# Fitting an antibody to a RelE/ParE toxin

How does an antibody grip a surface where greasy side chains sit beside charged ones? Covering hydrophobic groups is favorable, but burying a polar group without a partner carries a cost. Our target, a type II toxin-antitoxin system RelE/ParE family toxin from Pseudonocardiales, poses this problem.

Target sequence: MTYKIEVDPEARDQIRGLPPALLNALGEVMSMLELTPWHGAPFVAANPDGSVRQIVFGHGGTTVVVYMILEHQLRVDVLKVMWVG

Starting antibody Fv: VH: QVQLVQSGAEVKKPGSSVKVSCKASGGSSKFIAISWVRQAPGQGLEWMGWIWPFVGITNYAQKFQGRVIITADESSNTAYMELNSLKSEDTAVYYCAKQSSYRDSSFGFDGPSALDIWGQGTMVTVSS VL: DIVLTQTPLSLPVSLGDQASISCRSSQSLLYSNGNTYLHWYLQKPGQSPKLLIYKVSKRESGVPDRFSGSGSGTDFTLKISRVEAEDLGVYFCSQTNDDLSTTFGAGTKLELK

A model of the two together, with the target as the first chain:
């Protein structure tokens, strides 16, 4: 069972701004989202079962993907990709 | 399982251009870089560049900078490699290959970063 | 620019022999995240290259356990504990840089004596 990934325009622009060294790691994250998107941490800690999730990656935790799981549609919407560097 | 299927063999004259296609099918590979690698007859492997098809980011080997153009069509899951100003030394088999995907189990987002699936190769012959 | 030097370029063997192939990098392949993206491929005659070993020592799915990889820093080795006919072909080492650029060694031809 796989989820269909949709990427918001803001997130697309943020991806284009990433250094090439982070693209491999981001590709890994995207592949995980297709298979097991619920493995990400809740975006709001007080809502641990919430559909808005996040994944931190990159050395030193410099990059975050924020996404929403639309479980009934088997879809994941990538909302933001934030990099500090 | 992902498959990469390339366009057919080509015979070209010096000074012309060639454009080889690489279509991905089965599974999702659009979020992973697609590399182009060539092999002249009896020679080793030579990396030419990659594209991340989703957003069109490319990186070219310095030897091919200015002569190679790698593009992708996200909607058809197809990457293209165009090589311009062909010379007889460009006679080679041209491969596309994809970077390995995330593997299930412990996360660290530390997949292989290897070229795990290769196309069948496209022979390009440059002769006068 | 990273250069990978393989030795030997040709390795004649008998079936059942142990084989050892060396790959040396012009600079350390140890990244700040603790990983090393040194890989091994086998290209059999008339075929595309196939991934055997990734990240120094990890076997790709379906690769027999007679293949093992080792090394660190600049020096890496592929070993085959007992060569079978299906193992014949050209072995390439490869490294993936942090910008996803790739370098290949020149190859080692494993062939029958």
């Amino acid at each position: 069972m796989t989820y269909k990934i949709e990427v918001d325009p803001e997130a697309r622009d943020q991806i284009r701004g990433l250094p090439p060294a982070l693209l491999n790691a981001l590709g890994e994250v995207m592949s995980m989202l297709e298979l097991t998107p619920w493995h990400g941490a809740p975006f709001v800690a007080a809502n641990p079962d919430g559909s808005v999730r996040q994944i931190v990656f990159g050395h030193g935790g410099t990059t975050v993907v924020v996404y929403m799981i639309l479980e009934h549609q088997l879809r994941v919407d990538v909302l933001k990709v934030m990099w500090v560097g | 399982q992902v498959q990469l299927v390339q366009s057919g063999a080509e015979v070209k004259k010096p000074g012309s251009s060639v454009k080889v296609s690489c279509k991905a099918s089965g599974g999702s590979s659009k979020f992973i870089a697609i590399s182009w690698v060539r092999q002249a007859p009896g020679q080793g492997l030579e990396w030419m560049g990659w594209i991340w098809p989703f957003v069109g980011i490319t990186n070219y080997a310095q030897k091919f900078q200015g002569r190679v153009i790698i593009t992708a069509d996200e909607s058809s899951n197809t990457a293209y490699m165009e090589l311009n100003s062909l010379k007889s030394e460009d006679t080679a088999v041209y491969y596309c290959a994809k970077q390995s995907s995330y593997r299930d189990s412990s996360f660290g987002f530390d997949g292989p970063s290897a070229l795990d699936i290769w196309g069948q190769g496209t022979m390009v012959t440059v002769s006068s | 620019d990273i250069v990978l030097t393989q030795t030997p370029l040709s390795l004649p063997v008998s079936l059942g022999d142990q084989a050892s192939i060396s790959c040396r990098s012009s600079q350390s392949l140890l990244y700040s995240n603790g990983n090393t993206y040194l890989h091994w491929y086998l290209q059999k005659p008339g075929q595309s290259p196939k991934l055997l070993i990734y990240k120094v020592s990890k076997r790709e799915s379906g690769v027999p356990d007679r293949f093992s990889g080792s090394g660190s820093g600049t020096d890496f080795t592929l070993k085959i504990s007992r060569v079978e006919a299906e193992d014949l072909g050209v072995y390439f080492c490869s490294q993936t840089n942090d910008d996803l650029s790739t370098t290949f060694g020149a190859g080692t031809k494993l062939e029958l004596k």

Numbering is sequential along each chain, and the starting antibody is the first lead. All structures and outcomes here are computed, and none has been checked by experiment.

## CDR-H2 and the surrounding loops

Problem 1. Heavy-chain Phe54 touches target Val7 and Arg12, heavy-chain Asp110 has no steady partner, and light-chain Leu100 touches target Asn24. What follows from heavy-chain F54Y/D110R with light-chain L100Y?

Solution. The predicted loss is large. No reliable pose emerges, so the cause is unclear.

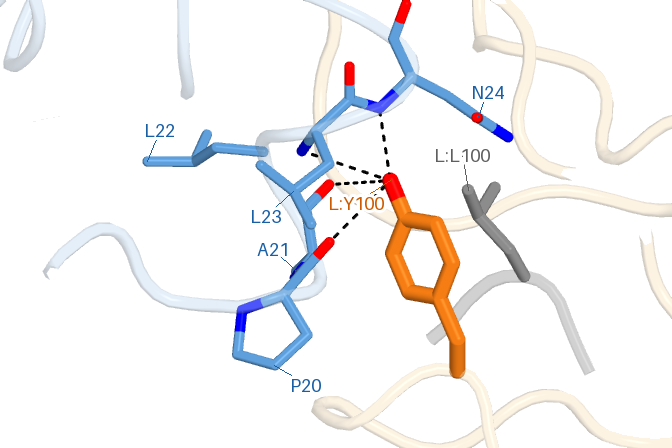
Light-chain L100Y near target Pro20, Ala21 and Asn24, with the old side chain gray, the new one orange and the target blue. Each close-up shows one of several predicted models, with close polar atoms joined by dashes; a bond that most other predictions lack is treated as absent in the text.

Problem 2. Heavy-chain Trp50 rests on target Pro20, which light-chain Asp99 grazes. What about heavy-chain W50G/F54S with light-chain D99F?

Solution. The modelled interface deteriorates sharply, again without a trustworthy pose. Removing two aromatic side chains may leave too little packing.

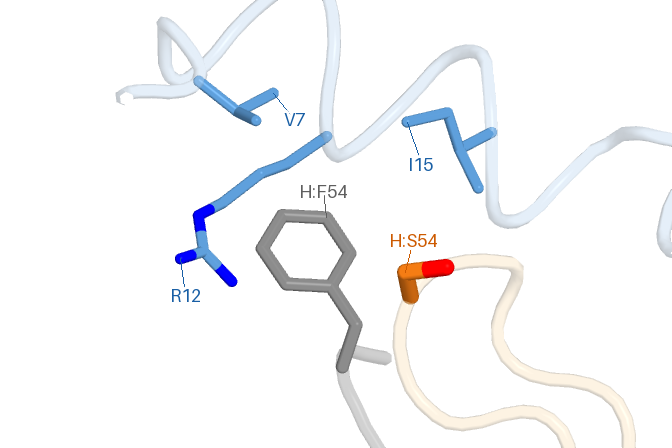
Heavy-chain F54S, laid onto the earlier pose, near target Val7, Arg12 and Ile15.

Problem 3. Heavy-chain Val55 lies against target Ile15 and Arg16. What does V55L do?

Solution. It brings a large predicted gain and becomes the current lead. Leucine packs on target Arg12 and Ile15, and its backbone hydrogen-bonds to Arg16. Its longer reach probably suits the carbon stretch of the Arg12 side chain.

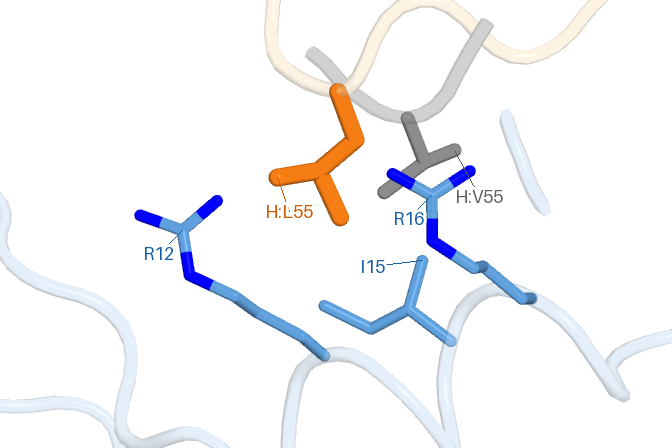
Heavy-chain V55L beside target Arg12, Ile15 and Arg16.

Problem 4. Heavy-chain Trp52 covers target Leu23, Leu26 and Met30. How does W52F fare?

Solution. The modelled interaction gets weaker. Phenylalanine keeps only Leu23, apparently covering less of this hydrophobic patch.

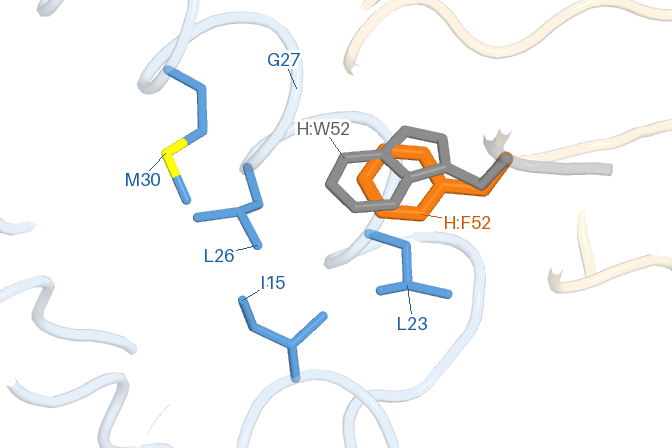
Heavy-chain W52F near target Leu23, Leu26 and Met30.

Problem 5. Heavy-chain Ala33, Gln99 and Ser100 each brush target Asn24. What happens when all three change along with Trp52, in A33I/W52F/Q99L/S100A?

Solution. The modelled interface improves, and all four mutations enter the current lead. Heavy-chain Ile33 and Leu99 pack on Asn24, while the Ala100 backbone hydrogen-bonds to it. This closer fit may outweigh the smaller ring at position 52, though no single mutation can be credited.

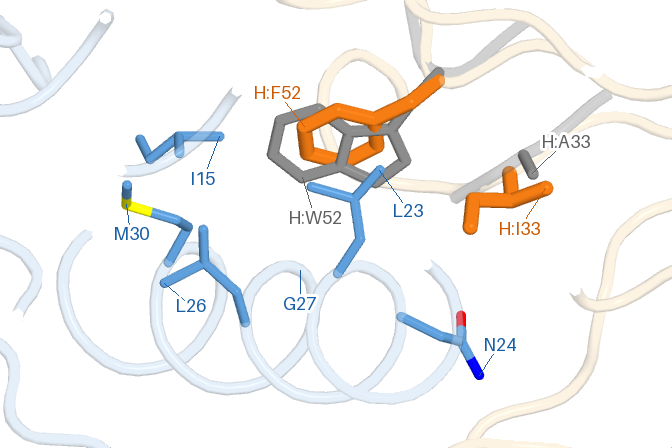
Heavy-chain A33I/W52F near target Leu23, Asn24 and Met30.

## CDR-H3 and the light chain

Problem 6. Heavy-chain Leu99, Phe107 and Pro112 meet target Asn24, Phe57 and, faintly, Ala21, respectively; light-chain Glu60 has no steady contact. What comes of heavy-chain L99Q/F107G/P112V with light-chain E60F?

Solution. The prediction hardly moves, so the lead stays. Heavy-chain Gln99 still touches Asn24, Val112 packs on Ala21, and Gly107 loses Phe57. These changes may be minor or may cancel.

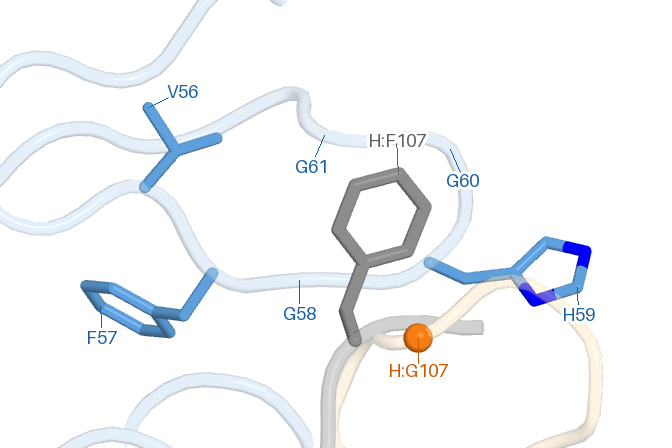
Heavy-chain F107G near target Val56, Phe57 and Gly58.

Problem 7. Light-chain Asp98 shares a backbone hydrogen bond with target Ala21. What does D98S change?

Solution. The modelled interaction holds steady. Serine keeps the bond, as expected when only main-chain atoms form it.

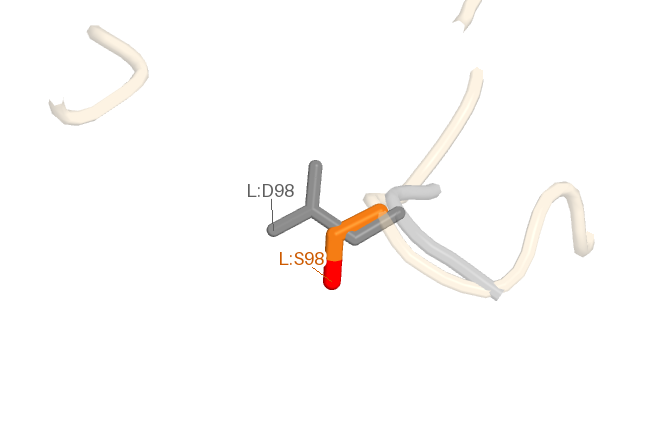
Light-chain D98S, with no target residue close enough to draw.

Problem 8. Heavy-chain Ala100 bonds to target Asn24, and heavy-chain Phe109 lies on target Ala25 and Glu28. With Phe107 and Pro112 also changing, where does A100S/F107G/F109L/P112T land?

Solution. It is predicted to match the current lead. Heavy-chain Ser100 keeps the backbone bond and Leu109 keeps the packing, suggesting that position 109 needs no ring in this pose.

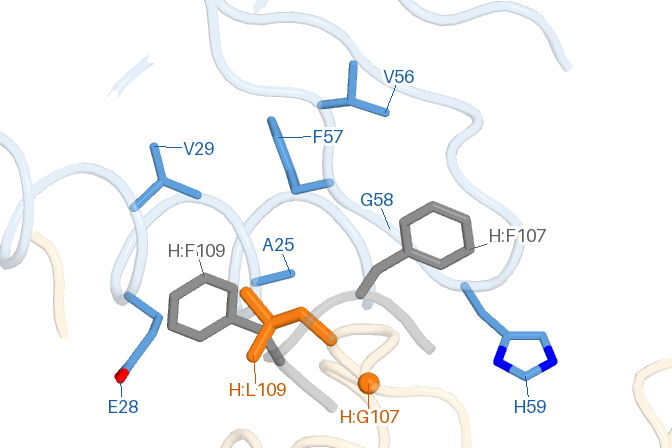
Heavy-chain F107G/F109L near target Ala25, Glu28 and Phe57.

Problem 9. Heavy-chain Phe52 touches target Leu23, and light-chain Leu100 now covers target Pro20 and Ala21. How do heavy-chain F52M/F109I and light-chain L100I fare together?

Solution. The result is a predicted loss. Each replacement keeps its partners, so their contacts offer little explanation, although heavy-chain Leu55 slips off target Arg16.

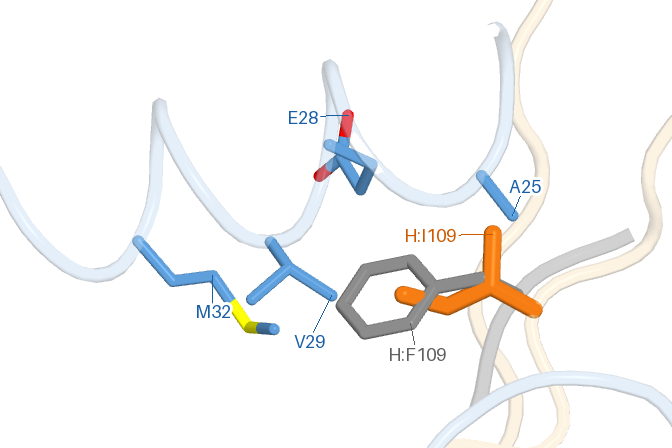
Heavy-chain F109I near target Ala25 and Glu28.

Problem 10. Heavy-chain Ser101 packs on target Glu28 and hydrogen-bonds to it. What is the effect of S101A?

Solution. The modelled interface is essentially unchanged. Alanine keeps the packing without the bond, which perhaps offers little over bonding to water.

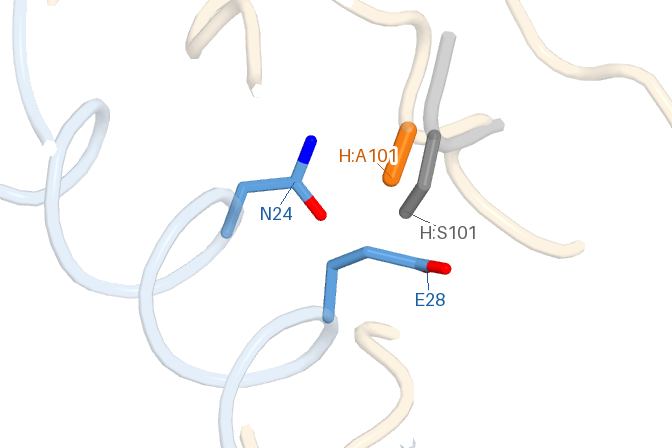
Heavy-chain S101A beside target Asn24 and Glu28.

Problem 11. Heavy-chain Ile57 packs on target Leu23, and the heavy-chain Gly111 backbone bonds to target Asn24. What about heavy-chain I57K/G111P with light-chain L100I?

Solution. The modelled interaction gets much weaker. Heavy-chain Lys57 only skims Leu23, and Pro111 packs on target Asn24 and Ala25 without the bond. A charge beside a greasy patch and proline's missing backbone NH are both plausible causes.

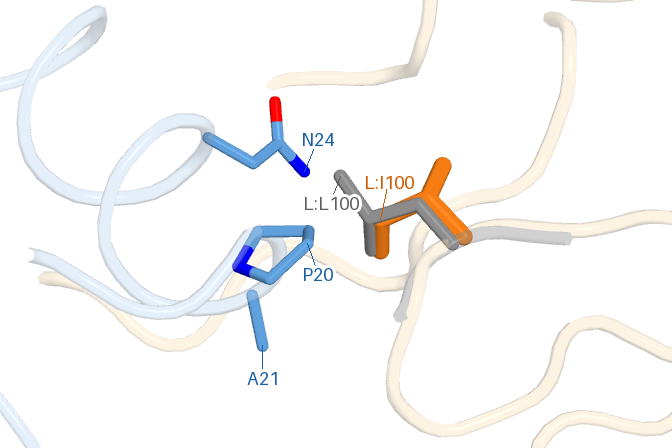
Light-chain L100I near target Pro20, Ala21 and Asn24.

## The tip of CDR-H3

Problem 12. Heavy-chain Phe107 rests on target Phe57. What does F107G do alone?

Solution. No real change is predicted. The contact disappears, so the ring seems to contribute little in this pose.

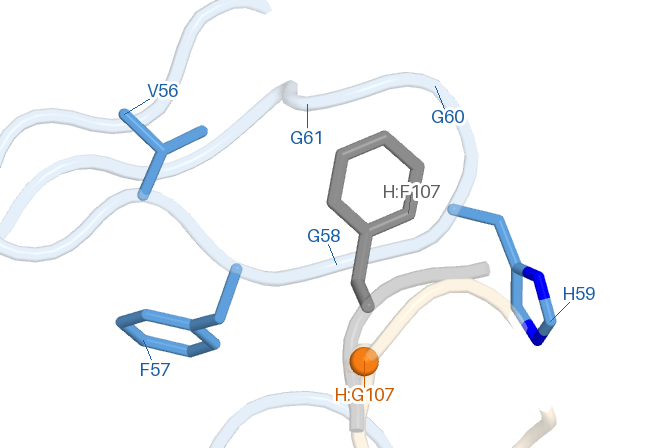
Heavy-chain F107G beside target Phe57 and Gly58.

Problem 13. Heavy-chain Gly108 has no steady partner, while heavy-chain Ser101 and light-chain Asp98 bond to target Glu28 and Ala21. What follows from heavy-chain S101A/G108Y with light-chain D98S?

Solution. The prediction stays level, and the lead stands. Heavy-chain Tyr108 reaches target Gly58, Gly60 and Gly61, but both hydrogen bonds go, possibly offsetting the new packing.

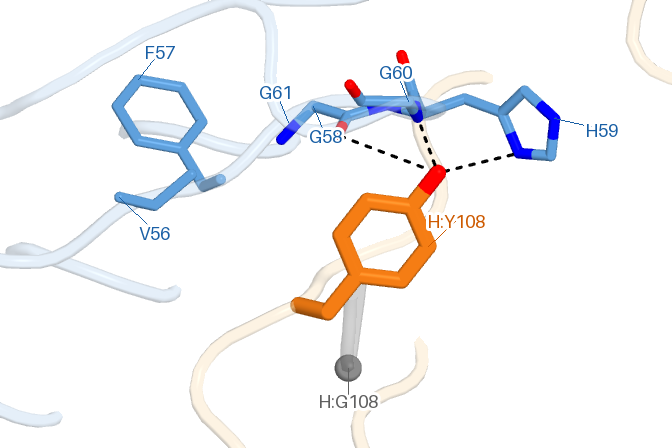
Heavy-chain G108Y near target Gly58, Gly60 and Gly61.

Problem 14. Heavy-chain Pro112 only grazes target Ala21. What if the same heavy-chain pair comes instead as S101A/G108Y/P112N?

Solution. A predicted gain makes this the current lead. Heavy-chain Tyr108 packs on target Val56, Phe57 and Gly61, and the backbones of heavy-chain Tyr108 and Phe109 bond to that of target His59. Heavy-chain Phe107 gains target Glu28 and Val29. Asn112 itself scarcely touches the target, so removing proline may let the loop settle differently, but no round isolates that mutation.

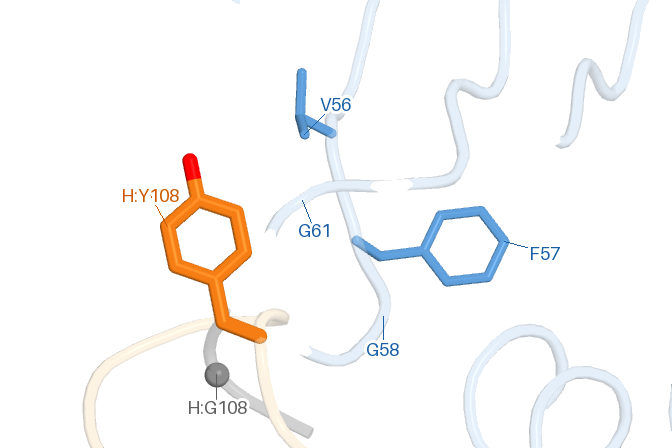
Heavy-chain G108Y, with the old binder laid onto the new pose, near target Val56, Phe57 and Gly61.

Problem 15. Heavy-chain Phe107 now nestles among target Glu28, Val29, Met32, Ile55 and Phe57. Heavy-chain Phe52, Phe54 and Phe109 cover target Leu23, Val7 and Ala25, among others. How does F52H/F54S/F107W/F109L fare?

Solution. The modelled interface deteriorates greatly. Heavy-chain Trp107 finds no steady contact, Ser54 loses Val7, and Leu109 loses its packing. Tryptophan may be too large for the niche, but the blame cannot be divided.

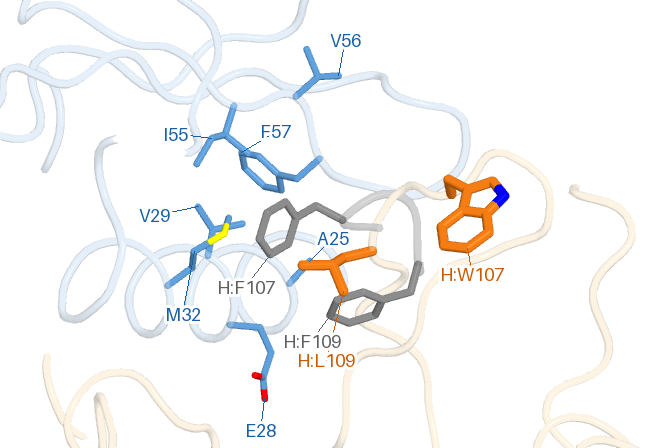
Heavy-chain F107W/F109L near target Glu28, Val29, Met32 and Phe57.

## Loops along the target's helices

Problem 16. Heavy-chain Leu55 packs on target Arg12, Ile15 and Arg16, heavy-chain Asp110 touches target His59, and light-chain Asp99 brushes target Pro20. What results from heavy-chain L55E/D110Q with light-chain D99A?

Solution. The modelled interaction gets weaker. Heavy-chain Glu55 forms salt bridges with both arginines but gives up Ile15, while Gln110 bonds to the His59 backbone. Charge pairing may not repay the lost hydrophobic contact.

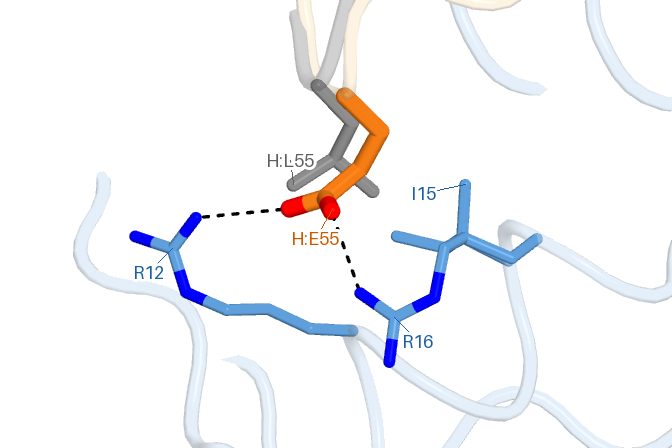
Heavy-chain L55E beside target Arg12, Ile15 and Arg16.

Problem 17. Light-chain Leu100 covers target Pro20 and Ala21. What does L100G do?

Solution. A large predicted loss follows. Glycine hardly reaches Pro20, and the salt bridge from heavy-chain Arg103 to target Glu28 also goes. The leucine probably helps seat the whole antibody.

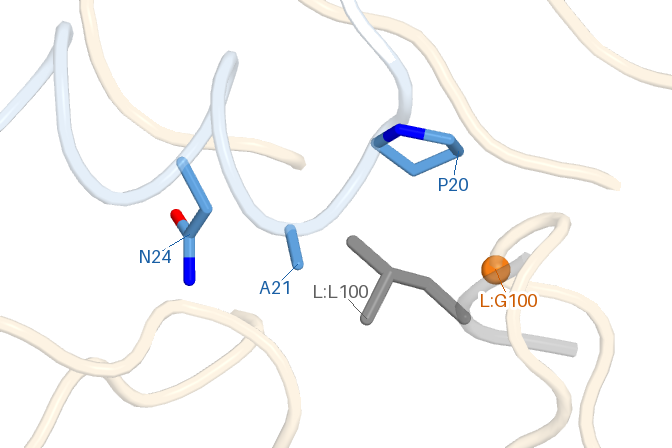
Light-chain L100G near target Pro20 and Ala21.

Problem 18. Heavy-chain Phe31 spans target Ile5, Gly27 and Met30. Heavy-chain Phe109 packs on target Ala25 and Glu28, while heavy-chain Gly111 bonds to target Asn24 and Asn112 skims Ala21. What about F31L/F109A/G111S/N112S?

Solution. The modelled interaction becomes far weaker. Heavy-chain Leu31 keeps only Met30 and Ala109 loses steady contact, though Ser111 still bonds to Asn24. Reduced hydrophobic coverage is the likely cause.

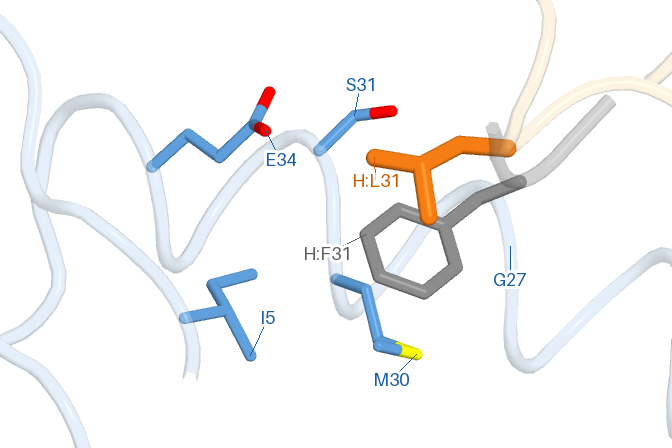
Heavy-chain F31L near target Ile5, Gly27 and Met30.

## What this target wants

The best design comes from round 14 and carries heavy-chain A33I/W52F/V55L/Q99L/S100A/S101A/G108Y/P112N. Its interface is confidently modelled and predicted to be far stronger than the start.

Final antibody: VH: QVQLVQSGAEVKKPGSSVKVSCKASGGSSKFIIISWVRQAPGQGLEWMGWIFPFLGITNYAQKFQGRVIITADESSNTAYMELNSLKSEDTAVYYCAKLAAYRDSSFYFDGNSALDIWGQGTMVTVSS VL: DIVLTQTPLSLPVSLGDQASISCRSSQSLLYSNGNTYLHWYLQKPGQSPKLLIYKVSKRESGVPDRFSGSGSGTDFTLKISRVEAEDLGVYFCSQTNDDLSTTFGAGTKLELK

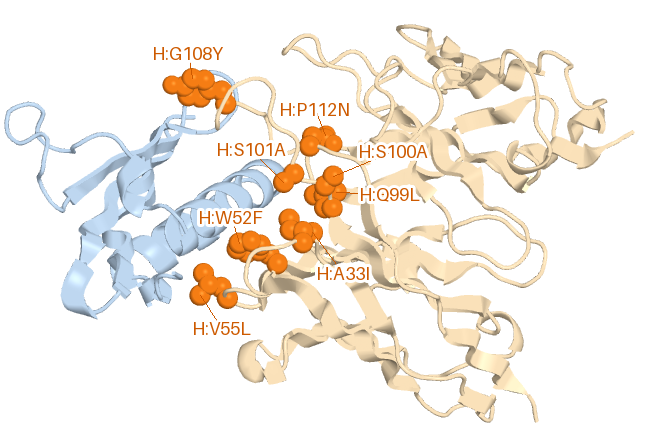
The final complex, with the target pale blue, the antibody pale orange and mutated side chains as orange spheres.

The predictions favor hydrophobic coverage along the target's helices. The clearest cases are leucine at heavy-chain 55, against target Arg12, Ile15 and Arg16, and leucine at light-chain 100, over target Pro20 and Ala21. Aromatic rings at heavy-chain 31, 50, 52 and 54, with isoleucine at 57, extend that coverage; at 52, tryptophan outperforms phenylalanine when compared alone.

Target Asn24 appears to suit packing from heavy-chain 33 and 99, with backbone hydrogen bonds from 100 and 111. In the final pose, heavy-chain Phe107, Tyr108 and Phe109 combine aromatic packing with backbone bonds to target Gly58 and His59.

The predictions disfavor stripping light-chain 100 to glycine. More tentatively, because these mutations come in groups, they argue against charges at heavy-chain 55 or 57, proline at 111, tryptophan at 107, and shrinking several aromatic side chains at once.